A tyrosine, set beside an aspartate at the end of a run of small loop residues, is the most distinctive feature of this site on RsmD, a 16S rRNA (guanine(966)-N(2))-methyltransferase from a marine metagenome. The binder was a 113-residue nanobody, numbered here sequentially along its chain, as is the target. All structures and outcomes below come from a prediction model and may not reflect real binding.

Target sequence: MGAIGQDLIGAHVLDLFAGSGALGLEALSRGASSVVFVERSRRALATLRANVQLLDAESRVTVIANDATSFAKSLTSGAYDLALADPPYGRGLASYLIEIFRKSEFASQLWVEHPRTDLMPEFPGLRQRKYGHTVISIVEANP

Starting nanobody: QVQLVESGGGLVQPGRSLRLSCAASGYTISNLVMAWYRQAPGKQRELVASIRGDGKTRYADSVKGRFTISRDNGKNTVYLQMNSLKPEDTAVYYCNVQGSQYWGQGTQVTVSS

A model of the two together, with the target as the first chain:
Amino acid sequence: MGAIGQDLIGAHVLDLFAGSGALGLEALSRGASSVVFVERSRRALATLRANVQLLDAESRVTVIANDATSFAKSLTSGAYDLALADPPYGRGLASYLIEIFRKSEFASQLWVEHPRTDLMPEFPGLRQRKYGHTVISIVEANP
Amino acid sequence: QVQLVESGGGLVQPGRSLRLSCAASGYTISNLVMAWYRQAPGKQRELVASIRGDGKTRYADSVKGRFTISRDNGKNTVYLQMNSLKPEDTAVYYCNVQGSQYWGQGTQVTVSS
């Protein structure tokens, strides 16, 4: 998330595959007005809720215990300003989430962190920033 | 846990208005995308309107200009104002937190002369 070098002032953010909440909480520190976290793991949810409390962020945060791709598939166009995801490696989830996004454009932008070895769709609207063995794939919704 | 309770449905004549309410409990909905769906007999459930935590809205083409979705975060409630009702608006109307599997029980709206 250090790769986001810009302010997110007022943004309504979705953190899919939230884990400990690192991505969404960084978005709050950069000015996001709210974050909805989606995470299914009981252990990760406990960590996430503790981190939200430690940072005194409860009023700007909602935590949804759910499967991230199922959640994303149920969204309509423009539901969020920014969607962030750091899915588990080795399961094709990054590319799958990008395909869901291409169909529904549930946010203005989608940022997905994945290893360089992931097989990603190739199309003109996919931008990538590479950081060693990790890639951030960025897709914007069409205006 | 999360409960969504719809109310405000009924039988009305064409051209009249109804206001639906969706009261949420067990969870604060202020940051969530909330939506109204409807299902007419023999048809698939369809999106009617949605509202973001910041108040931005979207509408199905069939209701645009006639229906207004709104929210009152202080009451943890979402509303659907339905004006100029037509027989084709007849359906069970459902409130939903987008992404979740939690739905209200539905409220029947019947538009008939």

The first variant was Y27R, in CDR1. Tyr27 lay against the target's Thr62 and Ile64 and hydrogen-bonded to the backbone of its Val63. Predicted binding was about the same, and the starting design stayed. Arginine kept the backbone bond but lost the packing, while the binder's Gln101 gained a bond to the backbone of target Ser70. The aromatic ring seemed dispensable.

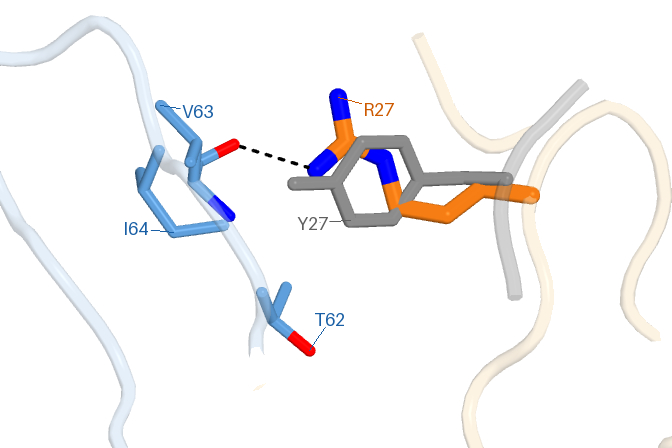
Y27R near target Thr62, Val63 and Ile64, with the old side chain in gray, the new one in orange and target residues in blue. Each close-up shows one of several predicted models, with close polar atoms joined by dashes; the description keeps to bonds found in a majority of the models.

R52Y changed a CDR2 arginine that rested on the target's Ala79 and Tyr80, hydrogen-bonded to the Gly78 backbone and formed a salt bridge with Asp81. This variant was a far poorer predicted binder, and the model could not place it reliably. Tyrosine has no positive charge to offer the aspartate, which probably accounted for part of the loss.

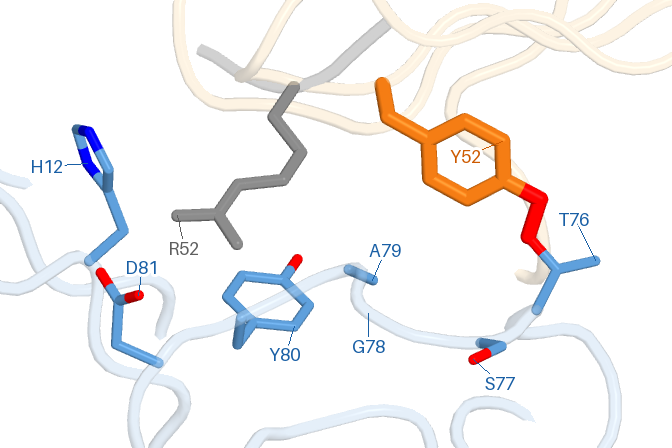
R52Y beside target Gly78, Ala79, Tyr80 and Asp81.

Val33 in CDR1 also touched the target's Ala79 and Tyr80, and V33K replaced it with lysine. The change was predicted to impair binding severely, leaving no dependable structure. A long, charged side chain likely fitted badly where a compact one had met a methyl group and an aromatic ring.

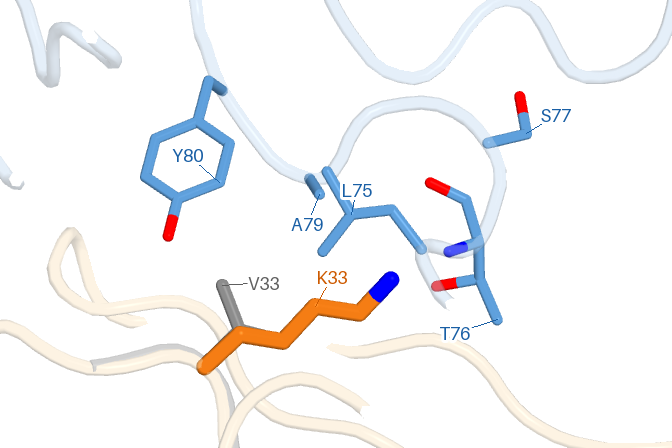
V33K, laid onto the earlier design's pose, near target Thr76, Ala79 and Tyr80.

R58K exchanged one basic residue for another in CDR2, where Arg58 leaned on the target's Ser77. It scored above the starting design and became the best design so far. Lys58 hydrogen-bonded to both the side chain and the backbone of that serine. Its small ammonium group may have reached those oxygens more easily than the broad guanidinium could.

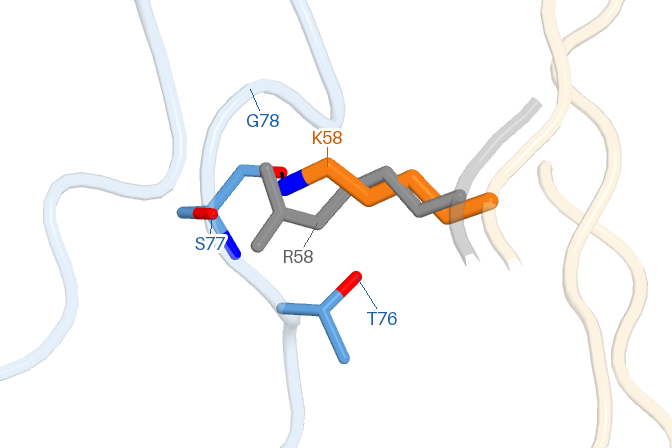
R58K next to target Thr76, Ser77 and Gly78.

G99A added a methyl group in CDR3, where Gly99 only grazed the target's Asn66, Ser70, Phe71, Ser74 and Leu75. Predicted binding was much weaker, with no trustworthy arrangement of the two chains. Either there was no room for a side chain or the loop needed a backbone shape that glycine adopts most readily.

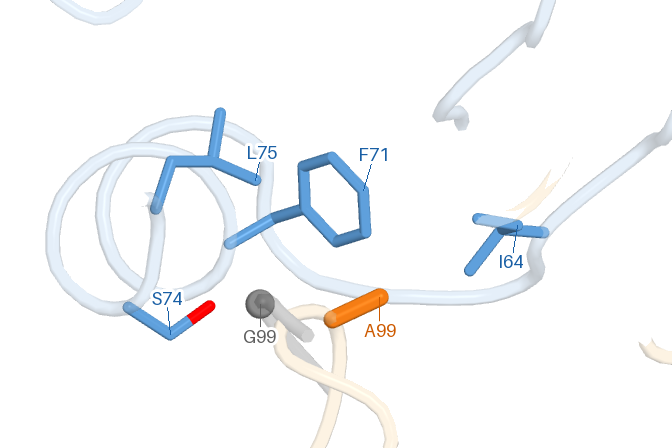
G99A among target Ile64, Phe71, Ser74 and Leu75.

Q98D and S100T came together, on either side of that glycine. Gln98 contacted the target's Leu75 and Thr76 and hydrogen-bonded to the threonine's backbone and side chain; Ser100 brushed target Asn66 and Phe71. The pair was predicted to improve binding and was carried forward. Asp98 retained the glutamine's contacts and Thr100 settled against Phe71, although the binder's Tyr27 lost its backbone bond to the target. A carboxylate is a good hydrogen-bond acceptor and threonine offers the ring a methyl group, but the gain could not be assigned to either change.

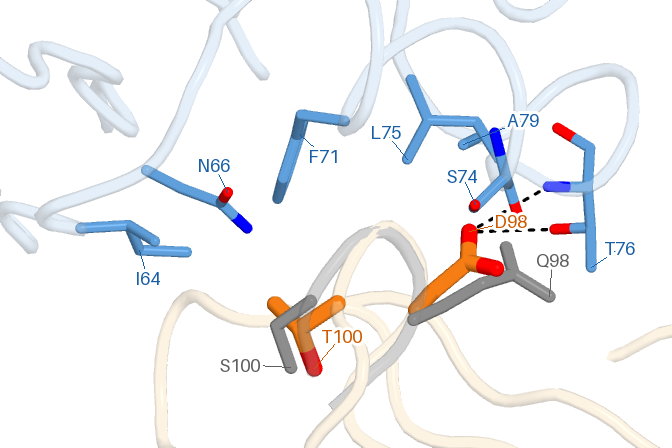
Q98D and S100T with target Asn66, Phe71, Leu75 and Thr76.

Y27M replaced a tyrosine whose remaining contact was with the target's Ile64. The result was a better predicted binder and became the best design so far. Met27 made no lasting contact with the target, so the contacts did not explain the gain. As with arginine earlier, giving up the ring carried no evident cost.

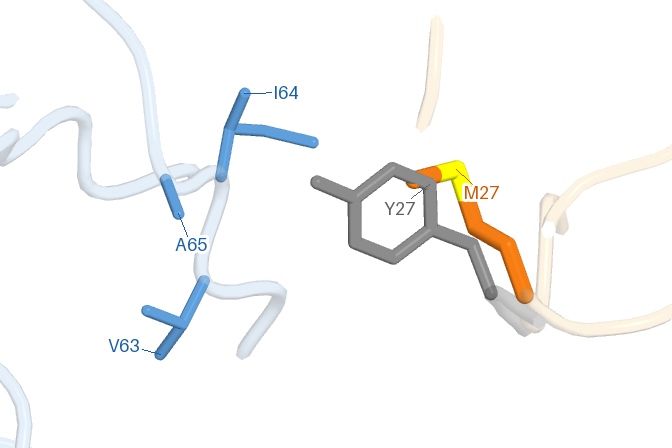
Y27M near target Val63, Ile64 and Ala65.

N31K and V33Y enlarged two CDR1 residues. Asn31 now sat against the target's Ser34 and hydrogen-bonded to its Thr62, while Val33 still met target Ala79 and Tyr80. The variant scored far below the best design so far and could not be docked with confidence. Crowding was plausible at either position, and the two effects could not be separated.

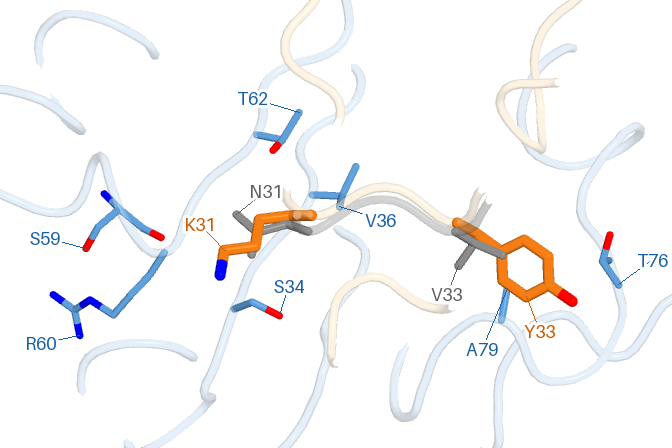
N31K and V33Y with target Ser34, Thr62, Thr76 and Ala79.

L32V shortened the CDR1 leucine lying across the target's Val36 and Thr62. It made no clear difference to predicted binding, and leucine was retained. Val32 reached only Thr62, and the neighboring Val33 slipped off target Tyr80. This patch of strand apparently accepted either aliphatic side chain.

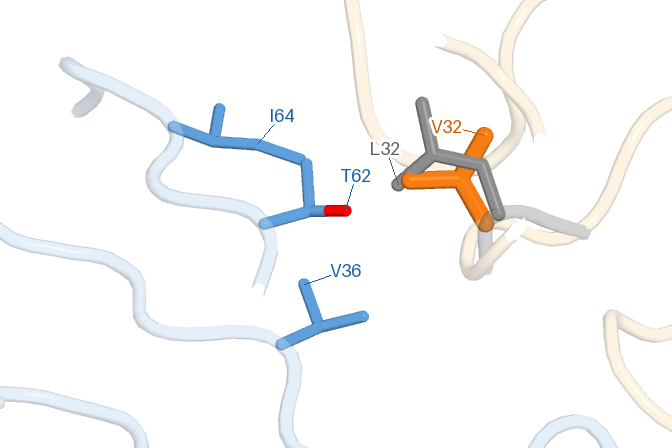
L32V facing target Val36, Thr62 and Ile64.

N31S altered the asparagine alone, at its contact with the target's Ser34 and hydrogen bond to Thr62. Predicted binding was weaker. Ser31 only skimmed target Ser34, Val36 and Thr62, and the binder's Arg52 lost its packing against Tyr80. Serine was probably too short to make the bond that the amide had made.

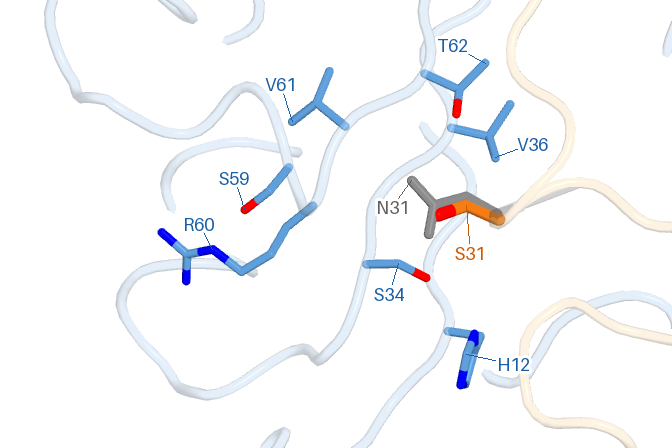
N31S near target Ser34, Val36 and Thr62.

In D98S, serine replaced the aspartate that lay against the target's Leu75 and Thr76 and bonded to both parts of the threonine. This was a poorer predicted binder. Ser98 held only the bond to the Thr76 backbone, and a new backbone bond between the binder's Gly99 and target Ser74 did not compensate. Glutamine and aspartate had both also engaged the threonine's hydroxyl, suggesting that the position needed that fuller polar grip.

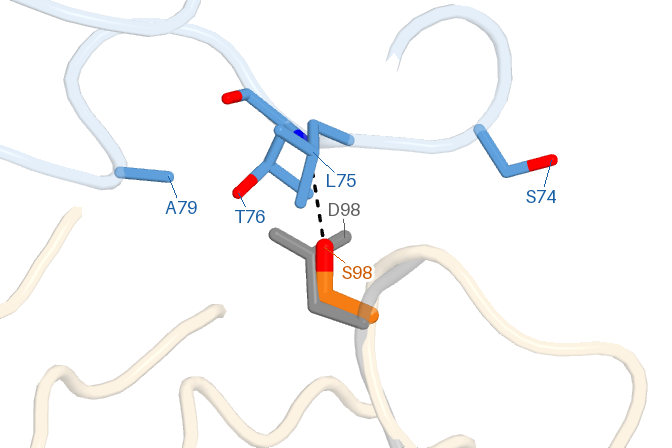
D98S beside target Ser74, Leu75 and Thr76.

D98I and G99V put branched hydrophobic residues in place of the aspartate bonded to target Thr76 and the glycine close to target Phe71, Ser74 and Leu75. Together they were predicted to impair binding greatly, and no reliable complex emerged. An isoleucine side chain cannot hydrogen-bond, but given the earlier alanine result, the valine alone might have been enough.

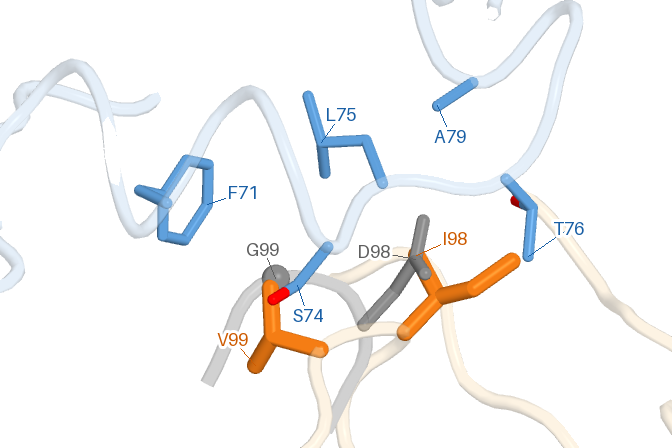
D98I and G99V, laid onto the earlier design's pose, near target Phe71, Ser74, Leu75 and Thr76.

G99I changed only the glycine, with its light contacts around the target's Phe71 and Leu75. It scored far below the best design so far, again without a credible binding mode. Nearby hydrophobic target residues evidently did not amount to a pocket that a side chain could fill.

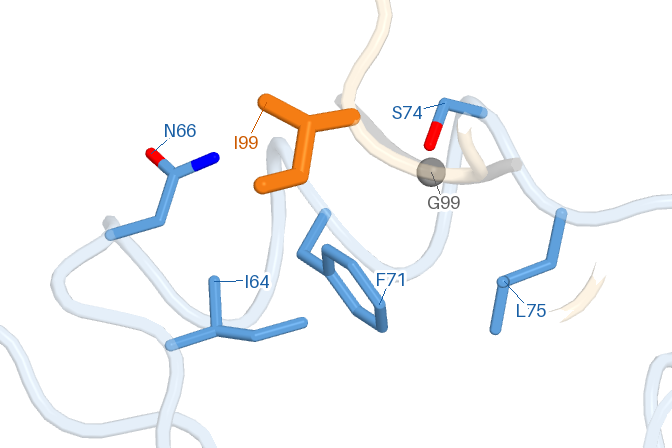
G99I among target Asn66, Phe71, Ser74 and Leu75.

R52I was combined with T100Y. Arg52 had engaged the target loop from Gly78 to Asp81, and Thr100 had rested on target Phe71. Predicted binding was far weaker. Ile52 made only glancing contact with Ala79, while Tyr100 lay against Ile64 and Asn66 instead of Phe71. The binder's Met27 reached target Thr62, and its Gln101 bonded to Asn66 and the Ser70 backbone. These additions likely could not replace the arginine's salt bridge and hydrogen bond, though Tyr100 may have shared the blame.

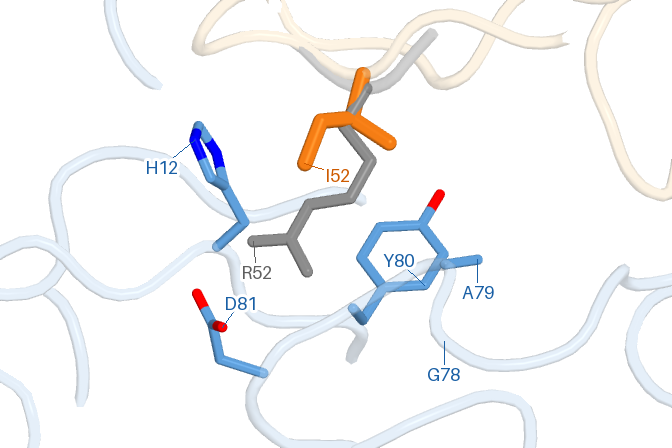
R52I beside target Gly78, Ala79, Tyr80 and Asp81.

S50I and T100S changed a CDR2 serine at the edge of the target's Thr76 and the threonine against its Phe71. The variant was a poorer predicted binder. Ile50 pressed against Thr76 and Ser100 still met Phe71, but the binder's Asn31 lost its bond to target Thr62. The added bulk may have shifted the nanobody, or the missing methyl may have mattered; neither change was tested alone.

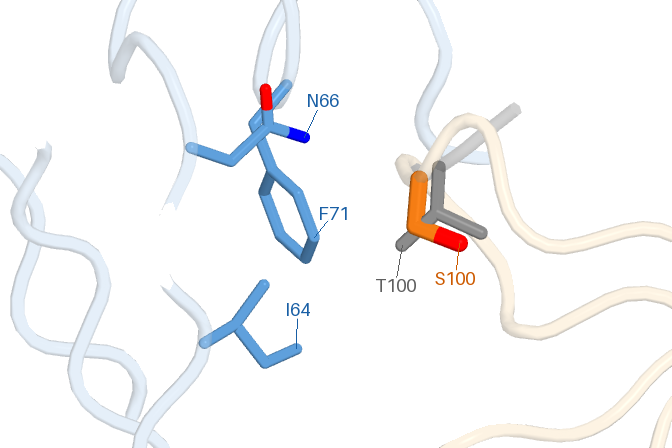
T100S near target Ile64, Asn66 and Phe71.

S50A and R52Y removed the serine hydroxyl near target Thr76 and the arginine paired with target Asp81. They were predicted to impair binding substantially. Ala50 had no consistent contact, and Tyr52 lay along the target's Gly78 and Ala79, bonding to the Ser77 backbone with no link to Asp81. The binder's Asn31, Val33 and Lys58 also lost contacts. R52Y had already been very costly alone, making it the likely main cause.

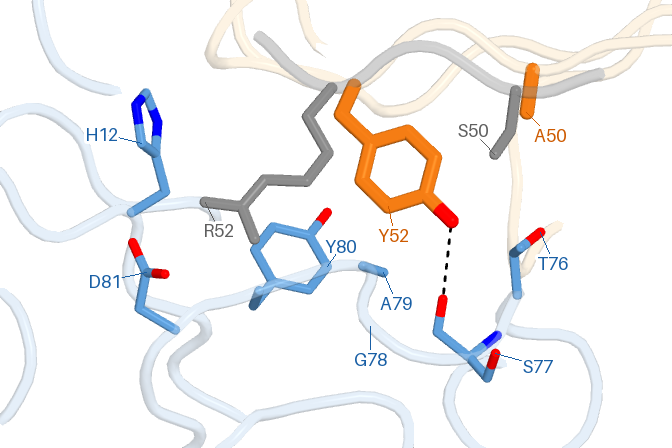
R52Y and S50A along the target loop from Thr76 to Asp81.

R52Y and G99W placed aromatic rings at the salt bridge to target Asp81 and at the glycine beside target Phe71. This variant scored far below the best design so far, and its position on the target was unresolved. The result agreed with every earlier substitution at either position.

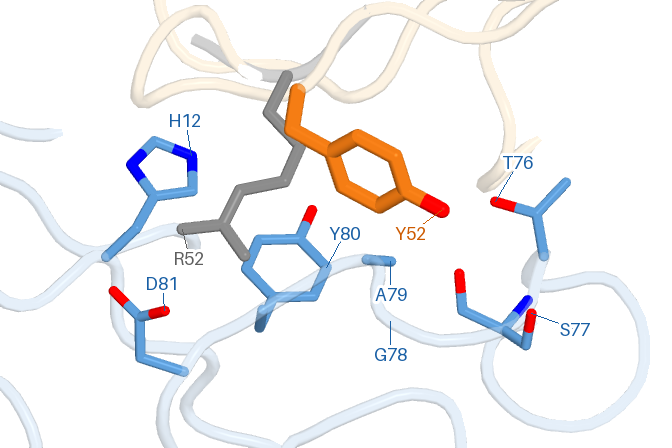
R52Y, laid onto the earlier design's pose, near target Gly78, Ala79, Tyr80 and Asp81.

V33I and G53L enlarged the valine against the target's Ala79 and Tyr80 and a CDR2 glycine that just reached its His12. Predicted binding was much weaker. Ile33 kept the valine's partners and Leu53 leaned on His12, but the binder's Asn31 came away from target Ser34 and its Arg52 from Tyr80. Extra bulk at either position may have displaced these neighbors.

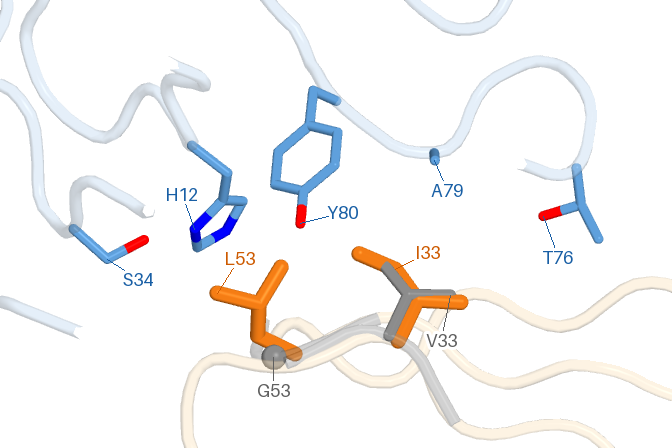
V33I and G53L with target His12, Ser34, Ala79 and Tyr80.

The best design overall carried R58K, Q98D, S100T and Y27M. It was a far better predicted binder than the starting nanobody, and its interface was modelled with confidence.

Final nanobody: QVQLVESGGGLVQPGRSLRLSCAASGMTISNLVMAWYRQAPGKQRELVASIRGDGKTKYADSVKGRFTISRDNGKNTVYLQMNSLKPEDTAVYYCNVDGTQYWGQGTQVTVSS

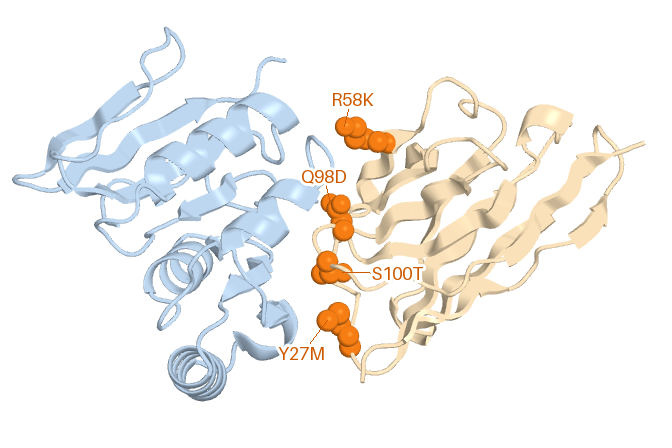
The final complex, with the target in pale blue, the binder in pale orange and side chains that differ from the start as orange spheres.

For this target, the predictions favored a binder that gripped the loop from Leu75 to Asp81 with well-placed polar groups. That meant arginine at binder position 52 for target Asp81 and the Gly78 backbone, lysine at 58 for Ser77, and aspartate at 98 for Thr76, which framework Leu47 also touched. A compact valine at 33 suited target Ala79 and Tyr80. Along the target's strands, the predictions favored asparagine at 31 for Thr62 and accepted leucine or valine at 32, while methionine at 27 did well without a steady contact. In CDR3 they favored glycine at 99, with threonine at 100 against target Phe71, though the threonine's own contribution was never isolated.

The changes to avoid, by these predictions, were any side chain at 99, an uncharged replacement for Arg52, lysine at 33, and serine at 31 or 98. Added bulk at 31, 33, 50, 53 or 100 also fared poorly in combinations, and new packing did not rescue variants that lost established contacts.